The target is a bacterial UPF0033 domain-containing protein. Its binding site spans a helical face, neighboring strands and adjoining loops, and the binder is a 123-residue nanobody (VHH).

Target sequence: MTAQTDPQLDTANITPDYNLEIFGESCPYPAVATLEAMESLKKGEILEVVTDCGQSINNIPPDARNHGYTMLSIEQNGPHIRYLIRR

Starting nanobody: QVQLQESGGGLVQAGGSLRLSCTTSGRTRLIKTESWFRQAPGEEREFVGAIERSSGSTYYADSVKGRFTISRDNAKNTFYLQMNSLKTEDTAVYYCAATFLRNVKDGDRMAYWGQGTQVTVSS

Modelled complex:
Amino acid sequence: MTAQTDPQLDTANITPDYNLEIFGESCPYPAVATLEAMESLKKGEILEVVTDCGQSINNIPPDARNHGYTMLSIEQNGPHIRYLIRR
Amino acid sequence: QVQLQESGGGLVQAGGSLRLSCTTSGRTRLIKTESWFRQAPGEEREFVGAIERSSGSTYYADSVKGRFTISRDNAKNTFYLQMNSLKTEDTAVYYCAATFLRNVKDGDRMAYWGQGTQVTVSS
């Protein structure tokens, strides 16, 4: 476990347009579901994704980059990871 | 990952009733909105109505409000379109659809579609 020494983006002012909670699923399903949901968004809309799959950090951010989406926030809260992704 | 299958379409006289079913299967637990669309020959596909899985709230196009009712059976992973007081203008192929997004009417926001079932209303 590494301590985070960089400033985190302040997400308190960001209200996501849609929310996707993915718990109890095997990888890589959280990443697959995230891409499917992002396809339903319009430009500028923000999806919040919360998952208990730690390995999602290896899939969701690269997928967002590869599709031209903006990763606004990645926040780990215990066993959960929270992503904010803008179309 | 999610499959939708409609059933219950057919021929019915104007003024009659018909109930369509849409059975969902696969990885359905993330679906937020389940909806019905229809398309008449030569027309664009149009929104008919939807149900929000979490709240049970329903909403409808103006053209069907008061005549059509959407409901859901959670145990069967099935949602329904009850069509009453049918008019010849209701003749169309009816599609069920589903999405991860809440409170949407736009077909472009649907992630999954059924293959459609024909409803024909005769005078």

All structures and binding effects described here are computed, not measured. Numbering is sequential along each chain and follows no antibody scheme. Each variant is compared with the parent, the best design so far.

## Variant 1: R109L

Binder R109, in CDR3, forms a salt bridge with target E45 and hydrogen bonds to Y18 and, through its backbone, S40. It also lies against the target's like-charged K42. With leucine here, the variant scores below the parent. It has no reliable pose, but losing the polar side-chain contacts plausibly costs more than leucine returns.

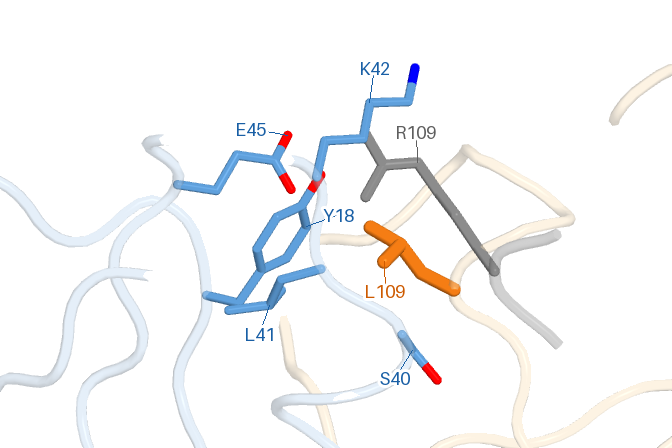
R109L, with the old side chain gray, the new one orange, and target Y18, S40, K42 and E45 blue. Dashes in these pictures mark polar contacts in a single prediction; a bond that most other predictions lack is treated as absent in the text.

## Variant 2: K32I

In CDR1, K32 donates a hydrogen bond to the backbone of target N19. Isoleucine is expected to reduce affinity and is not kept. The modelled placement is uncertain, though a hydrocarbon side chain could not supply that bond in any pose.

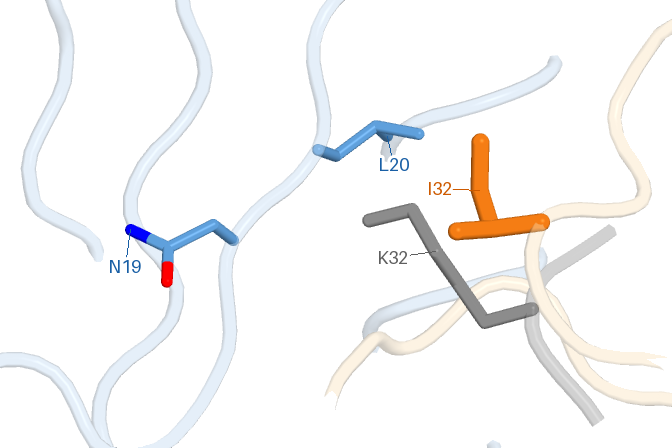
K32I beside target N19 and L20.

## Variant 3: R27W

R27 of CDR1 pairs with target E25 and rests against Y29. The tryptophan variant is inferior by the score, so arginine stays. No dependable complex emerges; tryptophan offers packing surface, but probably cannot make up for the lost charge pair.

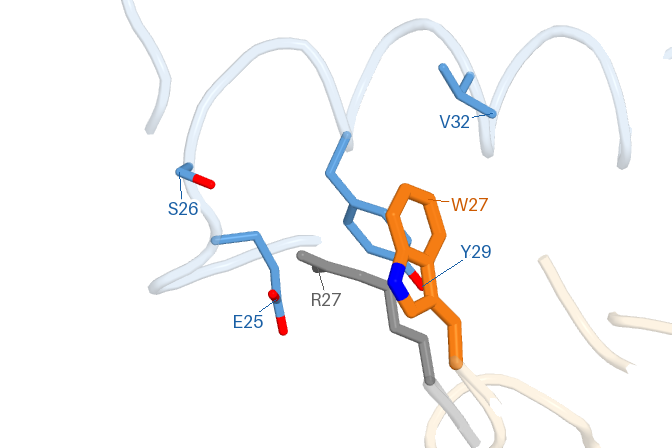
R27W near target E25, S26, Y29 and V32.

## Variant 4: F100L

F100 of CDR3 contacts target L20 on a strand and E36 and A37 on the helix. The leucine variant scores above the parent and replaces it. L100 lies against target A33, E36 and A37, while binder L30 loses contact with target L20. A smaller, more flexible hydrophobe may fit this surface better than a rigid ring.

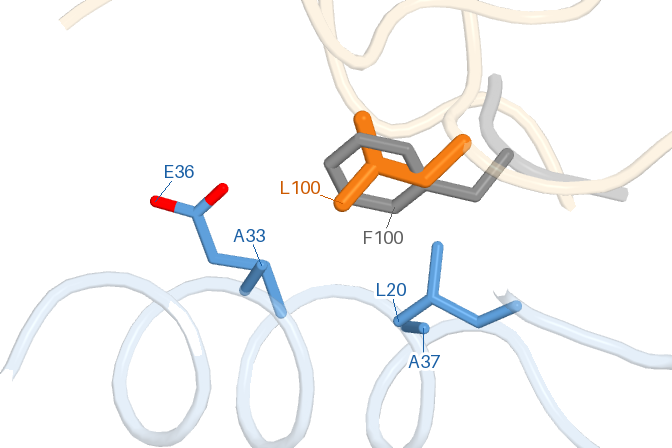
F100L with target L20, A33, E36 and A37.

## Variant 5: L100V

This edit shortens binder L100, which meets target A33, E36 and A37. The variant scores far below the parent, and leucine is retained. The binder cannot be placed with confidence. Valine branches close to the backbone and may lack the necessary reach.

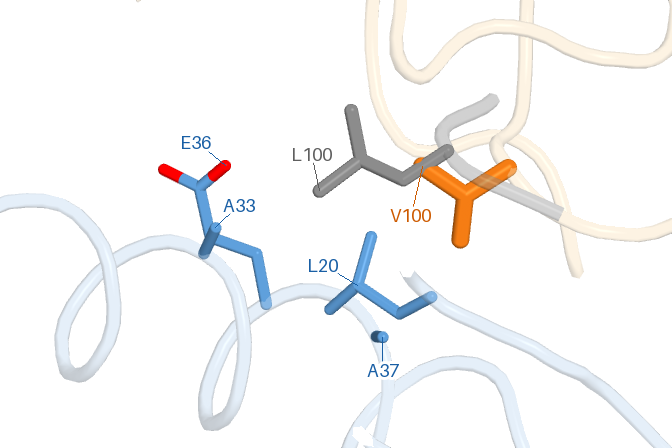
L100V with target L20, A33, E36 and A37.

## Variant 6: L101S+R102Q+V104L

Within CDR3, L101 contacts target Y18, S40 and L41, R102 grazes target Y18 and N19, and V104 leans on that same tyrosine. Together the edits are expected to reduce affinity sharply, and none is kept. The pose is unresolved. Lost hydrophobic packing at binder position 101 is a reasonable suspect, but the effects cannot be separated.

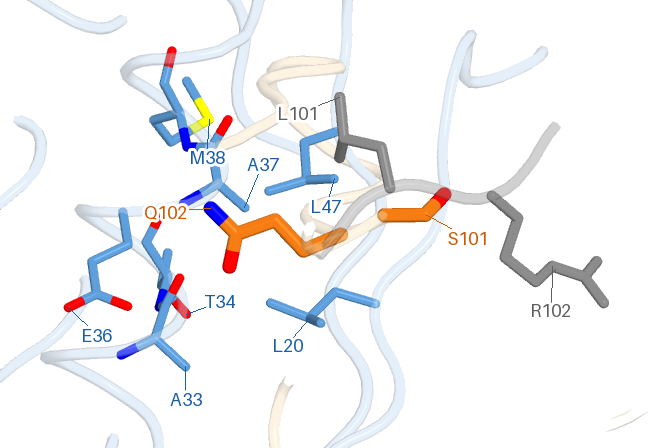
L101S and R102Q, with the variant laid onto the parent's pose, near target L20, E36, A37 and L47.

## Variant 7: R109G

Binder R109 still bonds to target Y18, S40 and E45, close to the positive K42. The glycine variant is superior by the score and becomes the parent. G109 keeps the backbone hydrogen bond to target S40. Binder L100 and L101 both gain target L20; the former leaves A33 and A37, and the latter trades S40 for A37. This repacking, with relief of charge repulsion, may outweigh the lost salt bridge. Leucine also removed the charge, so glycine's small size or flexibility probably matters.

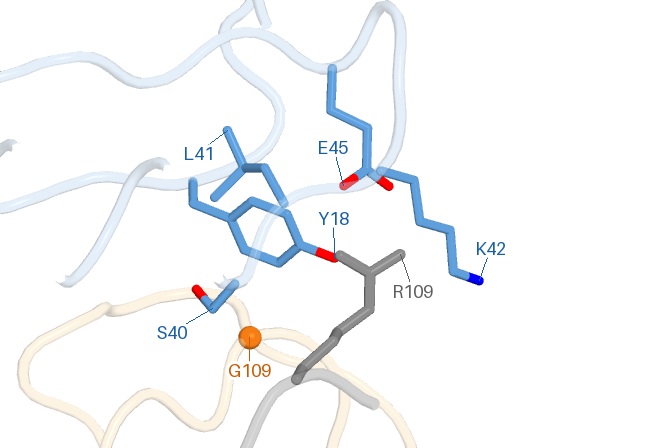
R109G among target Y18, S40, K42 and E45.

## Variant 8: L30D

In CDR1, L30 rests against target I22 and E25. The aspartate variant scores below the parent and is dropped. D30 puts a negative charge near target E25, apparently exchanging useful packing for repulsion.

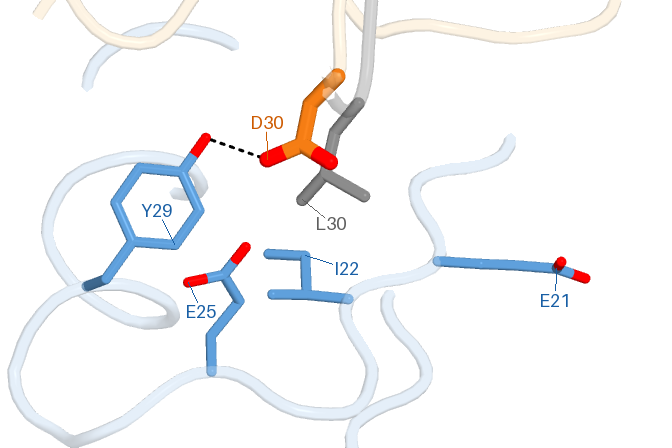
L30D beside target E21, I22, E25 and Y29.

## Variant 9: A111M

A111 of CDR3 only brushes target E36 and S40. With methionine, the variant is far inferior by the score, and the parent stands. No trustworthy pose is available to explain why, although the longer side chain may crowd this version of the loop.

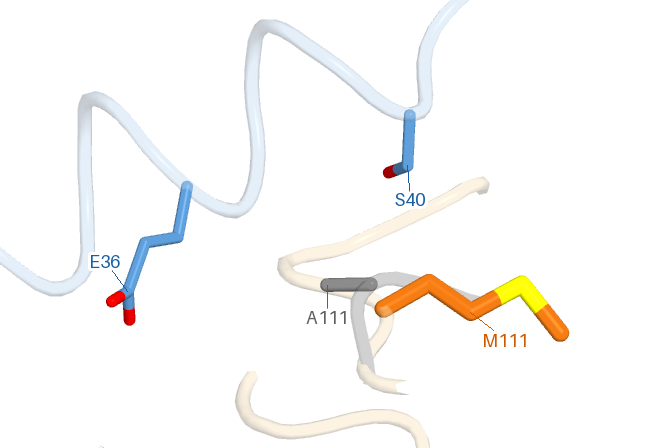
A111M, laid onto the parent's pose, beside target E36 and S40.

## Variant 10: G109N

Binder G109 reaches target S40 through a backbone hydrogen bond. Asparagine is expected to reduce affinity greatly and is not adopted. The complex is poorly defined. Perhaps asparagine gives up glycine's compactness without providing arginine's salt bridge.

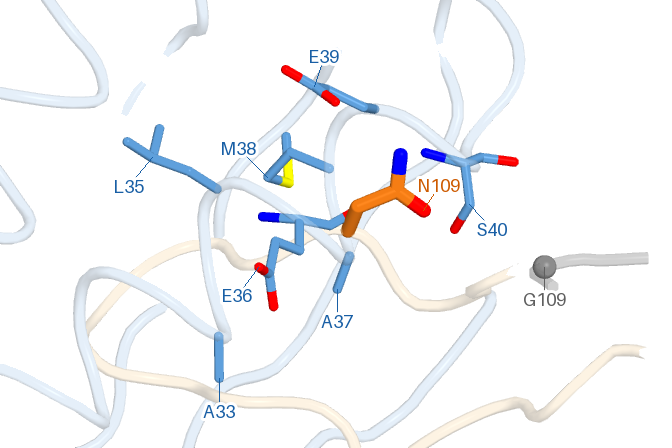
G109N, laid onto the parent's pose, near target E36, A37, E39 and S40.

## Variant 11: R102N+G109R+A111M

In the parent, R102 makes a backbone-to-backbone hydrogen bond with target N19 and a salt bridge with E21. Binder G109 bonds to target S40, and A111 skims target E36 and S40. The combination scores above the parent, and all three edits carry forward.

N102 keeps the backbone bond and adds hydrogen bonding and packing with target N19. R109 pairs with target E45 again, M111 lies on target E36 and A37, and the unedited D108 now engages target Y18. No single edit can take the credit. Methionine alone scored poorly and arginine previously trailed glycine, which suggests that these side chains depend on the rest of the loop.

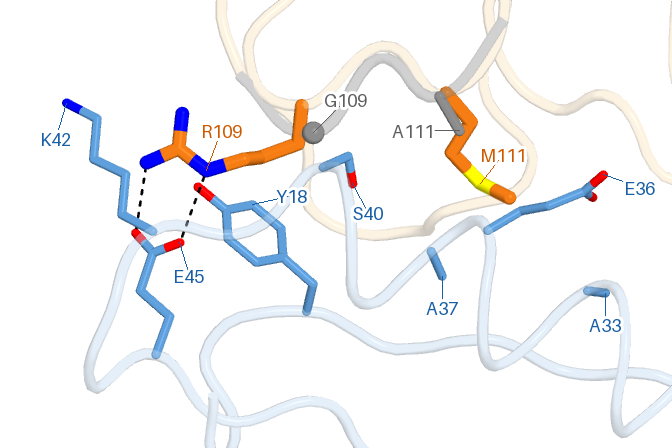
G109R and A111M with target Y18, E36, A37, S40, K42 and E45.

## Variant 12: M111L

Binder M111 sits against target E36 and A37. The leucine variant scores far below the new parent. L111 touches target E36 and S40 instead, and binder L100 and L101 both lose target L20, despite contacts gained elsewhere. The unbranched methionine, which stays, may let the loop settle in a way that leucine does not.

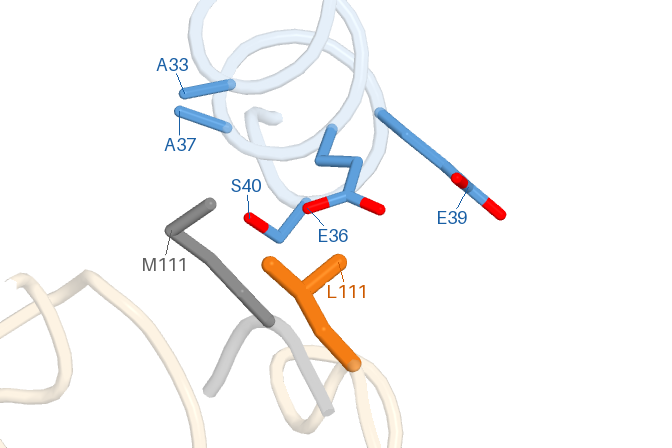
M111L near target A33, E36, A37 and S40.

## Variant 13: R109Y

Binder R109 lies along target Y18, S40 and K42 and pairs with E45. Tyrosine is expected to reduce affinity substantially, so arginine remains. Y109 hydrogen bonds to target Y18 and E45, but binder L101 and D108 lose their hold on Y18. The ring seems to gain its contacts at the expense of the salt bridge and its neighbors.

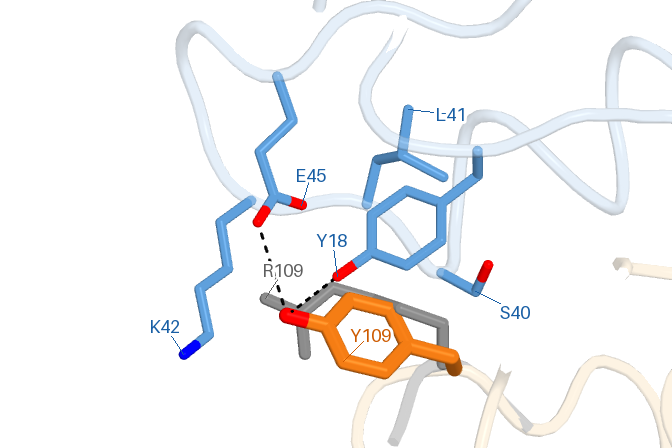
R109Y among target Y18, S40, K42 and E45.

## Variant 14: L101D

Binder L101 nestles against target Y18 and L20. The aspartate variant is far inferior by the score and is set aside. It yields no reliable binding geometry. The likely cost is stripping water from a carboxylate to place it on a largely nonpolar patch.

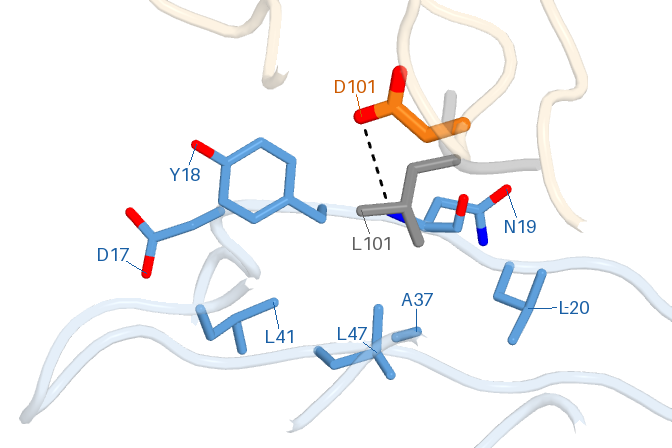
L101D near target Y18, L20, A37 and L41.

## Variant 15: L100N

Binder L100 now contacts target L20. With asparagine, the variant scores far below the parent, which is retained. N100 scarcely reaches target L20, and binder V104 loses target Y18. Because asparagine is close to leucine in size, the result suggests that hydrophobicity matters here as well as shape.

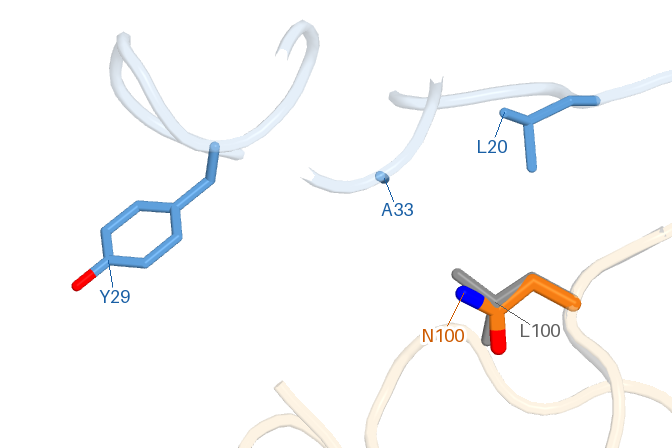
L100N with target L20, Y29 and A33.

## Variant 16: D108Y

D108 of CDR3 lies against target Y18 and hydrogen bonds to it. The edit is expected to reduce affinity markedly and is not kept. With the pose uncertain, one can only infer that a bulky ring substitutes poorly for a compact hydrogen-bond acceptor.

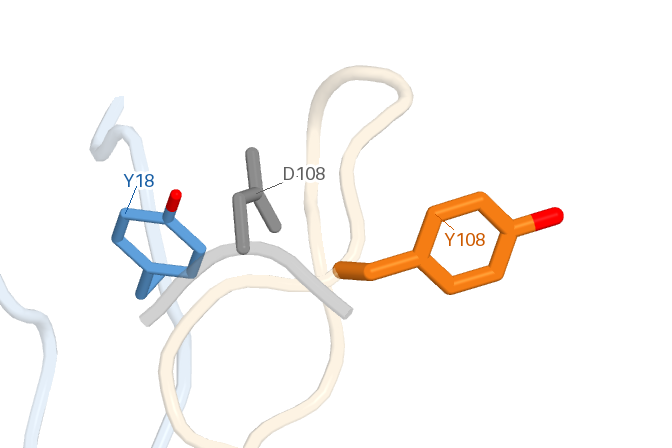
D108Y beside target Y18.

## Variant 17: V104T

Binder V104 leans on target Y18, and threonine swaps one of its methyl groups for a hydroxyl. The variant is far inferior by the score, so valine stays. T104 hydrogen bonds to the backbone of target P16 and touches Y18 and N19. However, the pose shifts, parting binder L30 from target I22 and binder L100 from target L20. The new bond may draw the binder away from better packing.

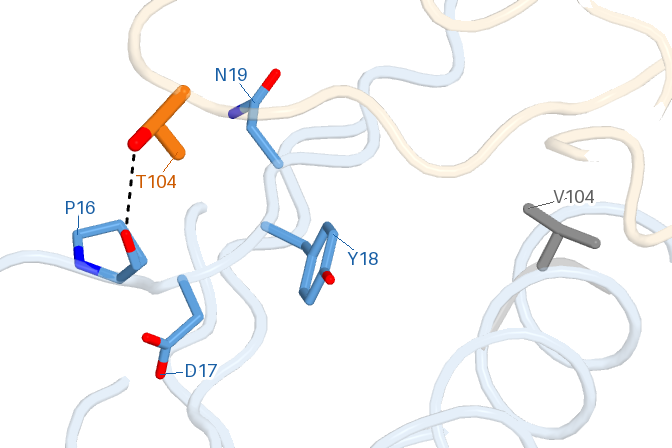
V104T, with the parent laid onto the new pose, near target P16, D17, Y18 and N19.

## Variant 18: L30N+N102P+K105Y

Binder L30 contacts target I22 and E25, N102 bonds to target N19, and K105 of CDR3 has no consistent target partner. The variant scores far below the parent and is dropped. N30 keeps target I22 and bonds to the backbone of F23, while binder Y105 finds no steady contact. P102 only grazes target N19, and binder D108 loses target Y18. Proline lacks a backbone NH and restricts the loop, making it a plausible but unproven cause.

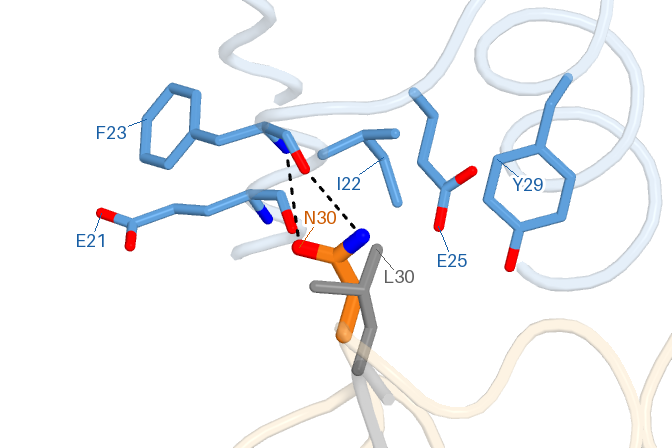
L30N beside target I22, F23, E25 and Y29.

## The resulting design

The best design is variant 11, which scores far above the start. Its net edits are F100L+R102N+A111M, since position 109 has returned to arginine.

Final nanobody: QVQLQESGGGLVQAGGSLRLSCTTSGRTRLIKTESWFRQAPGEEREFVGAIERSSGSTYYADSVKGRFTISRDNAKNTFYLQMNSLKTEDTAVYYCAATLLNNVKDGDRMMYWGQGTQVTVSS

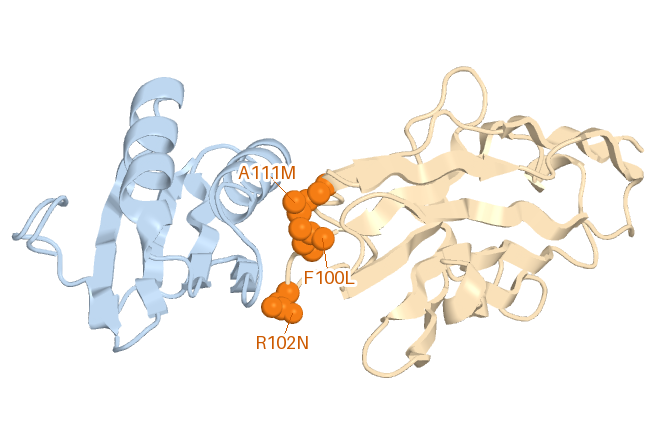
The final complex, with the target pale blue, the binder pale orange and side chains that differ from the start as orange spheres.

## What this target wants

The predictions favor a hydrophobic CDR3 center over target Y18 and L20, with leucine at binder positions 100 and 101 and valine at 104. Around it they favor specific partners: binder N102 for target N19, D108 for Y18, R109 for E45, and M111 for the helix at E36 and A37. N102, R109 and M111 are supported as a set; in the earlier loop, glycine is preferred at 109 and alanine at 111.

In CDR1, the predictions favor arginine at 27 near target E25, leucine at 30 against target I22, and lysine over isoleucine at 32. Binder R29 also pairs with target E25, and binder Q1 and Y112 bond to target E36, though no edit tests these three.

The changes predicted to do harm are polar side chains in the hydrophobic center, a shorter hydrophobe at 100, negative charge beside target E25, aromatic rings at 27, 108 or 109, and leucine in place of M111. A new hydrogen bond is unlikely to help if it disturbs the packing on target Y18 and L20.